Mutations in a minibinder against a ribonuclease P protein

The starting design is an 83-residue, three-helix minibinder that lies with its first helix against the ribonuclease P protein component from the Parcubacteria group. All structures, and all gains, losses and neutral effects described here, are computed rather than measured.

Target: MLKKTLRLSRADLDAFFRKRSKFAAGKLVSARFAENNLKYSRFAFVASFEDKQKKKGRAVLRNLLRRRISEIIRIMSENVKAGLDIVFFIKLKNQKAPAHEDLKEDILYVLSKSHLSRSIL

Starting binder: QDEFEDYLDDVWFEAYYELYIDREKVKRENGGTVTRADVNAITNKEASYFESEFSDVTEKEKRDVDEIIREMQRLFDRYVKEQ

A model of the two together, with the target as the first chain:
Amino acid sequence: MLKKTLRLSRADLDAFFRKRSKFAAGKLVSARFAENNLKYSRFAFVASFEDKQKKKGRAVLRNLLRRRISEIIRIMSENVKAGLDIVFFIKLKNQKAPAHEDLKEDILYVLSKSHLSRSIL
Amino acid sequence: QDEFEDYLDDVWFEAYYELYIDREKVKRENGGTVTRADVNAITNKEASYFESEFSDVTEKEKRDVDEIIREMQRLFDRYVKEQ
Repeated sequence: MLKKTLRLSRADLDAFFRKRSKFAAGKLVSARFAENNLKYSRFAFVASFEDKQKKKGRAVLRNLLRRRISEIIRIMSENVKAGLDIVFFIKLKNQKAPAHEDLKEDILYVLSKSHLSRSIL
Repeated sequence: QDEFEDYLDDVWFEAYYELYIDREKVKRENGGTVTRADVNAITNKEASYFESEFSDVTEKEKRDVDEIIREMQRLFDRYVKEQ
């Protein structure tokens, strides 16, 4: 589970959307990001369901996605540059979660593409 | 209890993002502004969506849900005032 201090609150998300942000997209996931005034980065995840009328299994799917993405971010957070608020987005088609490895690879790709990762070396 | 709070945030984050998207669409279609009627329509739509996610909750949890719906309405109303 990602530490609470590393998660954007509802008020933090509102403030985030009221200012300019940069954008990067992968195959499954996109991200918006902006500088904060902290010594660490914070994260949020937004899942959008394409079919608003299909409610069966949605809670299970949200919980699954939250667990998987929080774990991916927790593992990678030490390699993310400090001082950023980062919001990840995924649109869920057909009420199906992508495979864990596909999510992980795409999140890594988005972070690398946006130059948000620290040097690995 | 912490799992319920995390789920509330998940649904709130989607609802807030959809409000943001709907607001920007109406603003574009209306040439830069969003009317009070537009705010009410968009807010009611997203509140109904949010409520549908929590149709089977305890009375204690229902208070948390109702508070969040009111919060969404206040946040969008603020946007209209700040235009």

Aromatic side chains on binder helix 1 cover target Leu13, Phe17 and Val46, while acidic ones pair with target Arg7, Arg10, Arg62 and Arg66. Helix 2 and a nearby loop meet target Lys52, Arg58 and Arg62, and helix 3 runs past target Arg10, Asp14 and Arg18. Mutations are all in the binder, and each mutant is compared with the parent, the best design up to that point.

1. W12F changes Trp12 in helix 1, which rests against target Arg10 and Leu13. With it applied, predicted binding falls sharply, and no reliable complex emerges. The smaller ring may cover this patch less well. The starting design remains the parent.

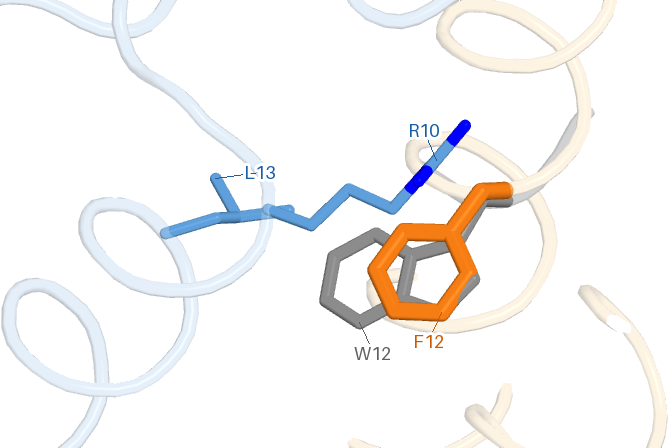
W12F beside target Arg10 and Leu13, with the old side chain gray, the new one orange and target residues blue. These views use one predicted model apiece and draw its polar contacts as dashes; a bond that most other predictions lack is treated as absent in the text.

2. D6E, E14D and Y49L are combined. Asp6 pairs with target Arg7. Glu14 hydrogen-bonds to the target's Phe49 backbone and pairs with its Lys52 and Arg62, while Tyr49 in helix 2 also hydrogen-bonds to that arginine. Modelled engagement drops steeply, leaving the binder without a settled position. A shorter acid and a missing hydroxyl could both disrupt these bonds, but their effects are not separated.

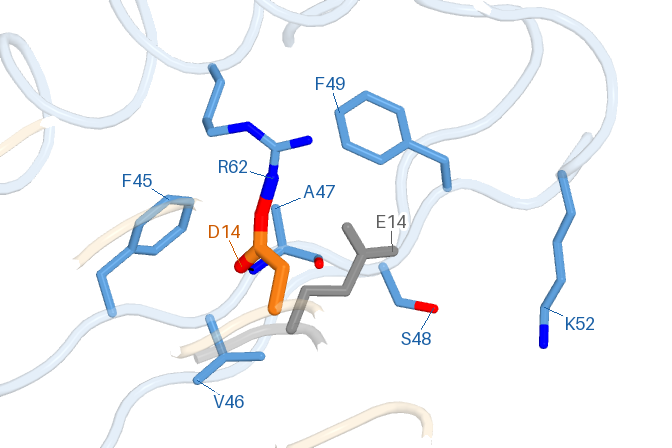
E14D near target Ser48, Phe49, Lys52 and Arg62.

3. L8R, D10L and Y20F all lie in helix 1. Leu8 grazes target Arg10, Asp10 forms a salt bridge with target Arg66, and Tyr20 leans on target Phe17. The mutant is expected to associate far less readily than the parent, and its placement is uncertain. Removing an acid and adding a base plausibly suits this arginine-rich surface poorly.

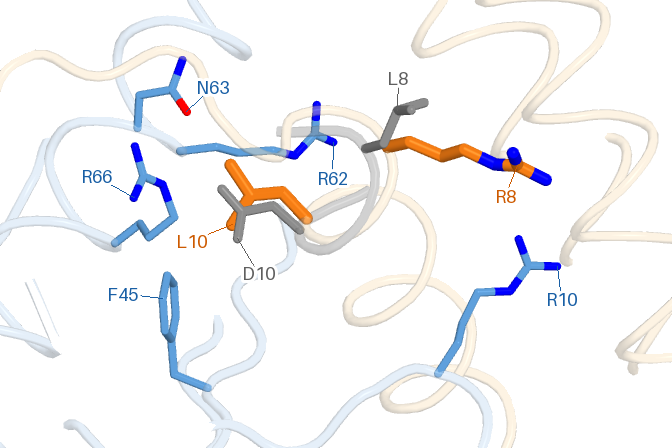
D10L and L8R with target Arg10, Arg62 and Arg66.

4. F13A removes a helix 1 ring that nestles among target Ser9, Arg10, Leu13 and Ala44. Against the parent, it is computed to be much worse, with no dependable binding geometry. A methyl group probably leaves this hollow largely unfilled.

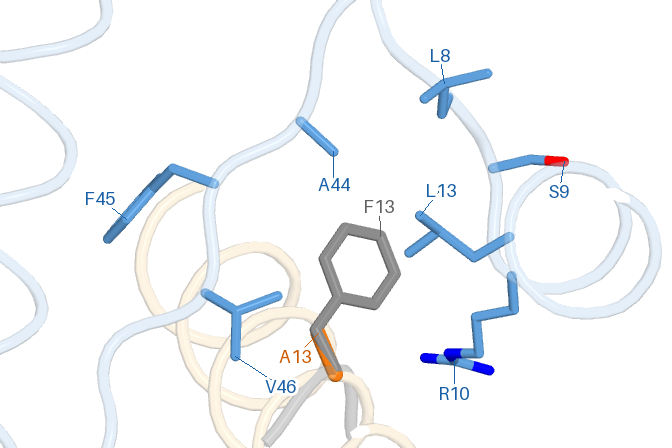
F13A among target Ser9, Arg10, Leu13 and Ala44.

5. Y17T, T35S and L75R come together. Tyr17 in helix 1 contacts target Phe17, Val46 and Phe89, loop residue Thr35 makes no lasting contact, and Leu75 in helix 3 brushes target Asp14. With these applied, predicted binding is enhanced, and the mutant becomes the parent. Thr17 keeps the same partners and Ser35 stays free of the target. Arg75 forms a salt bridge with target Asp14 as binder Arg78 gives up its own, and the Glu71 bridge to target Arg10 lapses. Better charge pairing or a more compact fit at position 17 may contribute.

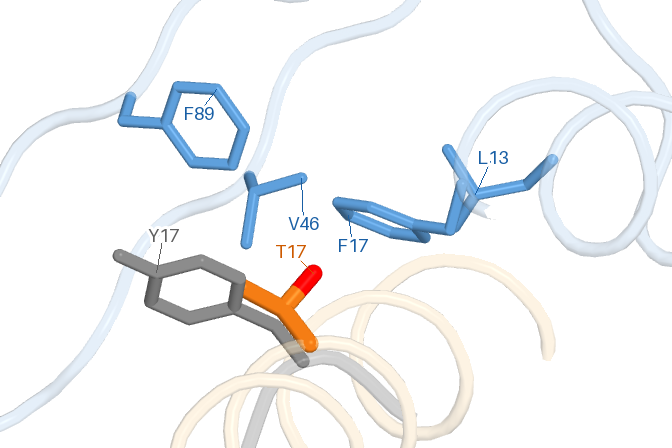
Y17T facing target Leu13, Phe17, Val46 and Phe89.

6. Y7E, W12F and F13A alter helix 1, where Tyr7 lies against target Ala59 and Arg62, Trp12 against Arg10 and Leu13, and Phe13 in the hollow, now also touching Val46. Modelled engagement wanes. Glu7 gains a salt bridge with target Arg62, but Phe12 loses Leu13 and Ala13 only skims the surface. The new charge pairing apparently fails to offset the lost packing, although the complex holds together in this background.

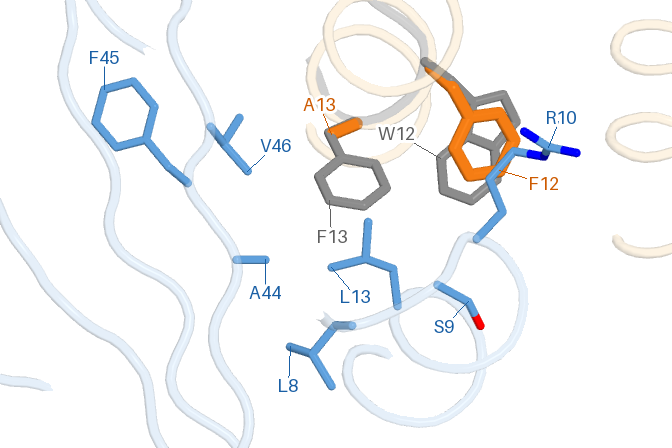
F13A and W12F near target Arg10, Leu13 and Val46.

7. Y49S shortens Tyr49, which rests on target Lys52 and hydrogen-bonds to Arg62. The mutant is predicted to associate much less readily. Ser49 makes no persistent contact, and binder Glu18 loses its hydrogen bond to target Ser48. Serine retains a hydroxyl but presumably lacks the reach and ring surface needed here.

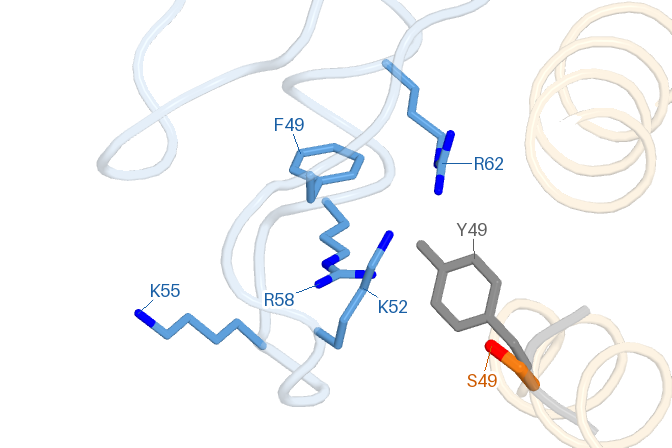
Y49S with target Lys52, Arg58 and Arg62.

8. E82D shortens Glu82 in helix 3, which has no stable target contact in this parent. Computed binding is about the same, and the parent is retained. Asp82 is equally unengaged, so a swap that preserves charge likely changes little.

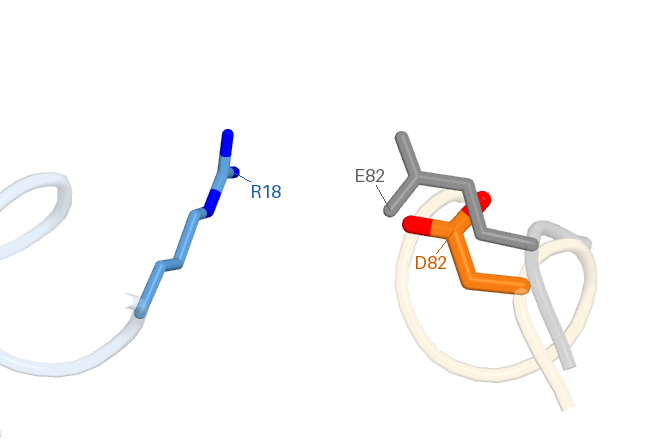
E82D near target Arg18.

9. Y20V replaces the helix 1 tyrosine that leans on target Phe17. With it applied, predicted binding is greatly enhanced, making this the new parent. Val20 still touches target Phe17, which binder Tyr79 now reaches too. Binder Arg75 gains contact with target Ala11, and Tyr7 hydrogen-bonds to target Arg62. The compact side chain may let helix 3 settle closer.

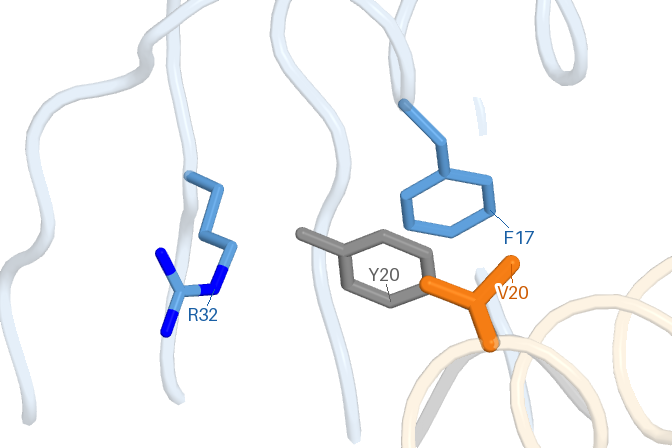
Y20V with target Phe17 and Arg32.

10. R63K changes binder Arg63, a helix 3 residue that does not hold onto the target. Modelled engagement weakens. Lys63 makes no contact either. The contacts just gained by Tyr7, Arg75 and Tyr79 disappear, while salt bridges form to target Lys52 and Lys55. The effect seems indirect, and the contacts do not reveal its cause.

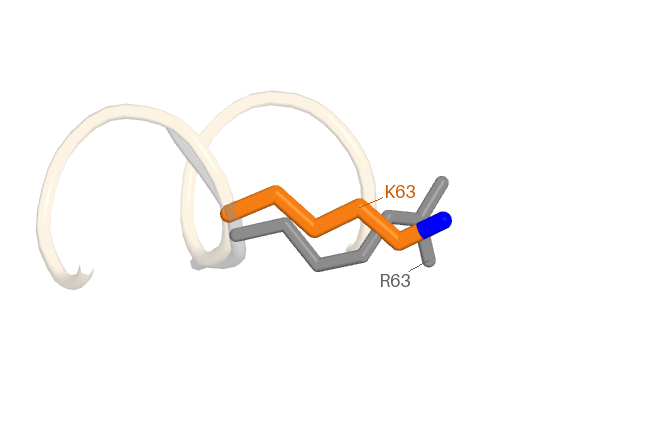
R63K, with no target residue close enough to draw.

11. K60E and I68Y both lie in helix 3, where Lys60 has no regular target partner and Ile68 touches target Arg10. The mutant is expected to associate more readily and becomes the parent. Tyr68 adds a hydrogen bond to Arg10 while keeping the packing, and binder Glu71 and Gln83 come to rest on target Arg10 and Arg18, respectively. Glu60 makes no contact but adds negative charge opposite a basic target, so either mutation could help.

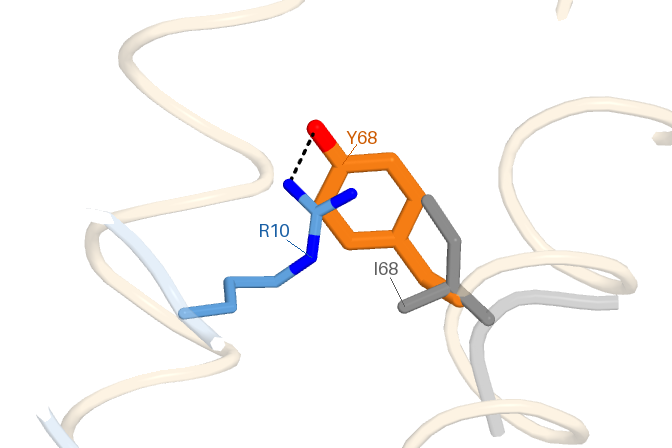
I68Y beside target Arg10.

12. E53D shortens loop residue Glu53, which bridges target Arg58 and Arg62. Relative to the parent, the prediction is far worse and gives no trustworthy arrangement. Since the charge is unchanged, the loss suggests that glutamate's reach matters.

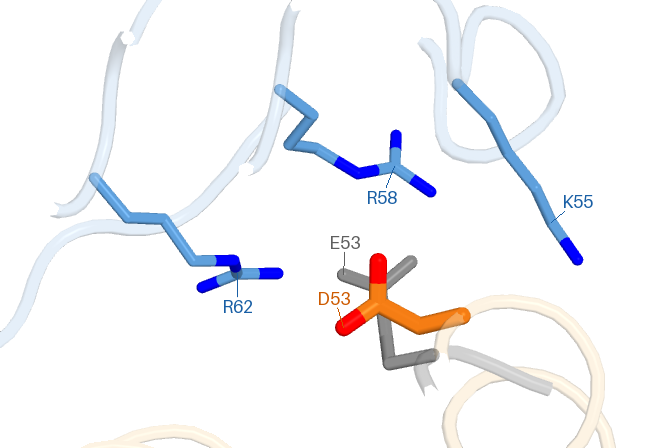
E53D laid onto the parent's pose, with target Lys55, Arg58 and Arg62.

13. F13D and R75L change the ring in the hollow by target Leu13 and the arginine paired with target Asp14. With both applied, predicted binding is severely reduced, and no well-defined complex forms. A charge in a largely nonpolar site and a lost salt bridge could each be costly.

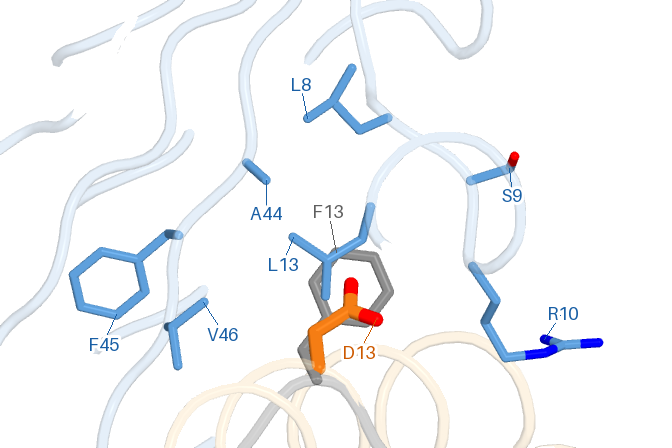
F13D laid onto the parent's pose, near target Leu13, Ala44 and Val46.

14. D10Y and E82S replace Asp10, paired with target Arg66, and Glu82, which in this parent pairs with target Arg18. Modelled engagement declines sharply, and the binder cannot be placed with confidence. Neither replacement can form a salt bridge, a likely handicap on this surface.

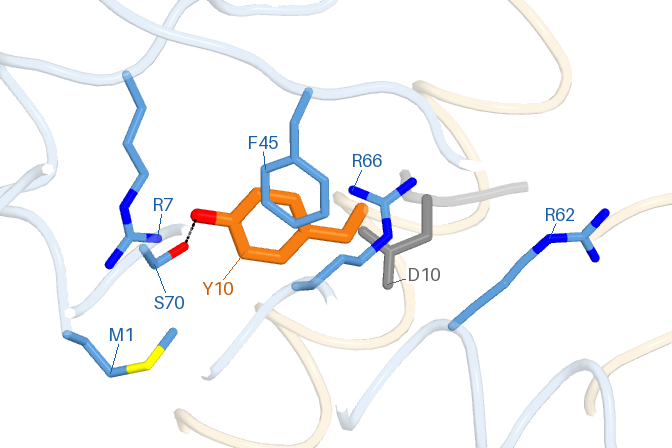
D10Y near target Arg7, Arg62 and Arg66.

15. Y7W and E53Y alter neighbors of target Arg62: Tyr7 packs against it and hydrogen-bonds to it, and Glu53 bridges it and Arg58. The mutant is predicted to associate far less readily, with no clear docking position. Added bulk or lost charge may disturb this polar cluster.

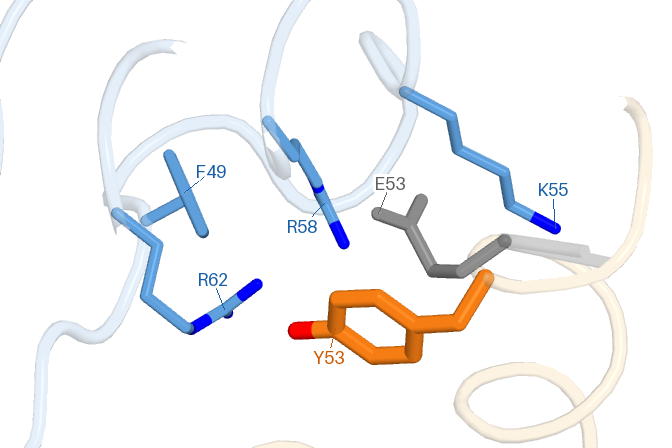
E53Y with target Lys55, Arg58 and Arg62.

16. W12F, F13A and V20K change helix 1 residues that cover target Arg10, the hollow by Leu13, and Phe17, respectively. Compared with the parent, computed binding is much poorer and the geometry unresolved. The smaller side chains at 12 and 13 probably sacrifice packing again, and lysine may add an unwelcome charge beside target Phe17.

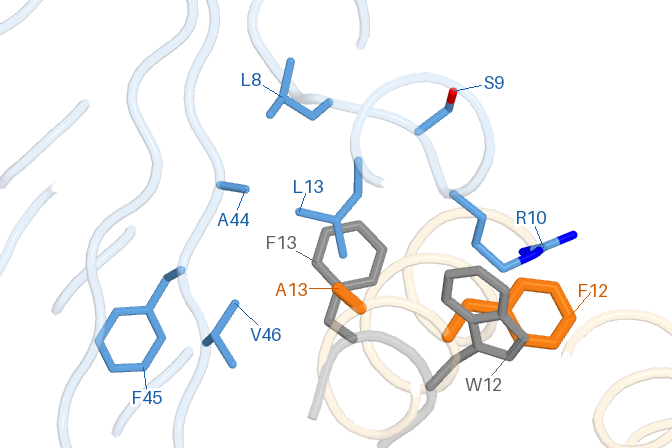
F13A and W12F laid onto the parent's pose, near target Arg10, Leu13 and Val46.

17. D10W and S52D replace Asp10, the partner of target Arg66, and Ser52 in helix 2, which hydrogen-bonds to target Lys55. With these applied, predicted binding drops heavily, and no convincing complex results. Losing the Arg66 salt bridge is a plausible cause, though the serine change may share in it.

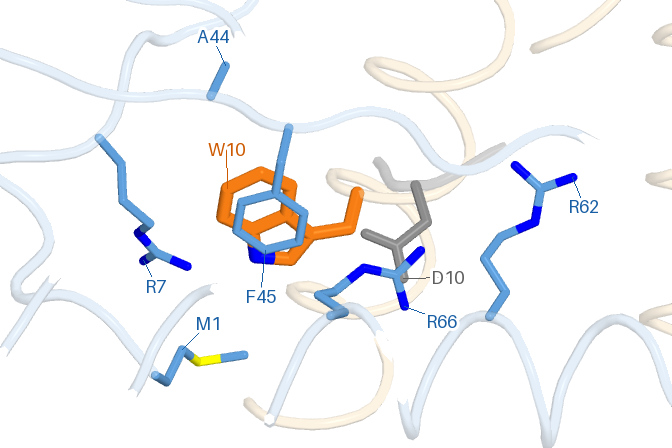
D10W near target Arg7, Phe45, Arg62 and Arg66.

18. Q1W and F13I change the unengaged N-terminal Gln1 and the Phe13 ring that spans target Ser9, Arg10, Leu13, Ala44 and Val46. Modelled engagement wanes greatly. Trp1 stays off the target, and Ile13 touches only Leu13. Binder Glu14 loses its hydrogen bond to the target's Phe49 backbone, and Ser52 loses one to target Lys55. Isoleucine, though hydrophobic, seems unable to fill the site as a flat ring does.

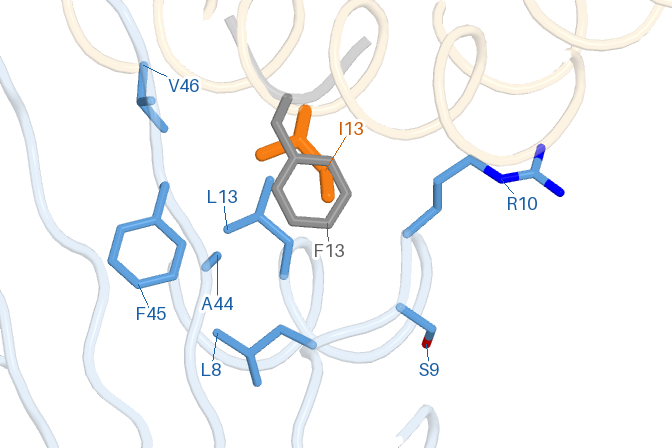
F13I among target Arg10, Leu13, Ala44 and Val46.

The best design is mutant 11, which carries Y17T, Y20V, T35S, K60E, I68Y and L75R. It is predicted to bind far better than the starting design, with a confidently modelled interface.

Final binder: QDEFEDYLDDVWFEAYTELVIDREKVKRENGGTVSRADVNAITNKEASYFESEFSDVTEEEKRDVDEYIREMQRRFDRYVKEQ

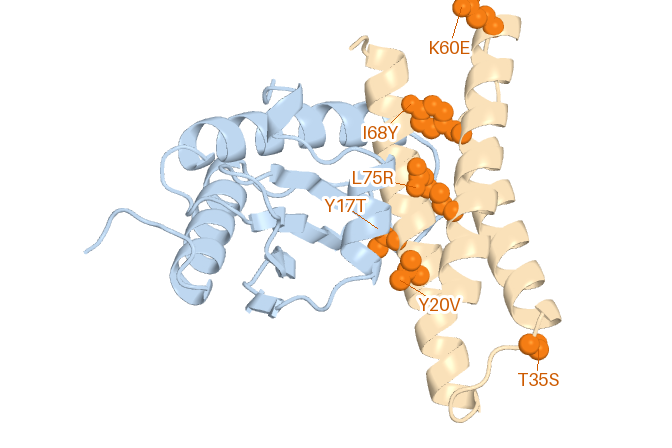
The final complex, with the target pale blue, the binder pale orange and side chains that differ from the start as orange spheres.

The predictions favor a binder whose first helix fills the target's nonpolar patch, with Phe13 in the hollow by target Leu13 and Val46 and Trp12 over target Arg10. Near target Phe17 they favor smaller side chains: valine at binder position 20 is a clear gain, and threonine at 17 is at least compatible.

Around this core, they favor acids and tyrosines that reach the target's arginines. Binder Glu53 and Tyr49 converge on target Arg62, and shortening either alone is costly. Keeping binder Glu14 at the target's strand edge and Asp10 opposite target Arg66 also appears preferable, as do Tyr68 against target Arg10 and Arg75 against target Asp14, though the evidence for these comes from combined mutations. The changes to avoid are shrinking the rings at 12, 13 and 49, shortening or removing paired acids, and probably placing charges in the nonpolar patch. Even conservative swaps away from the interface warrant caution, as R63K shows.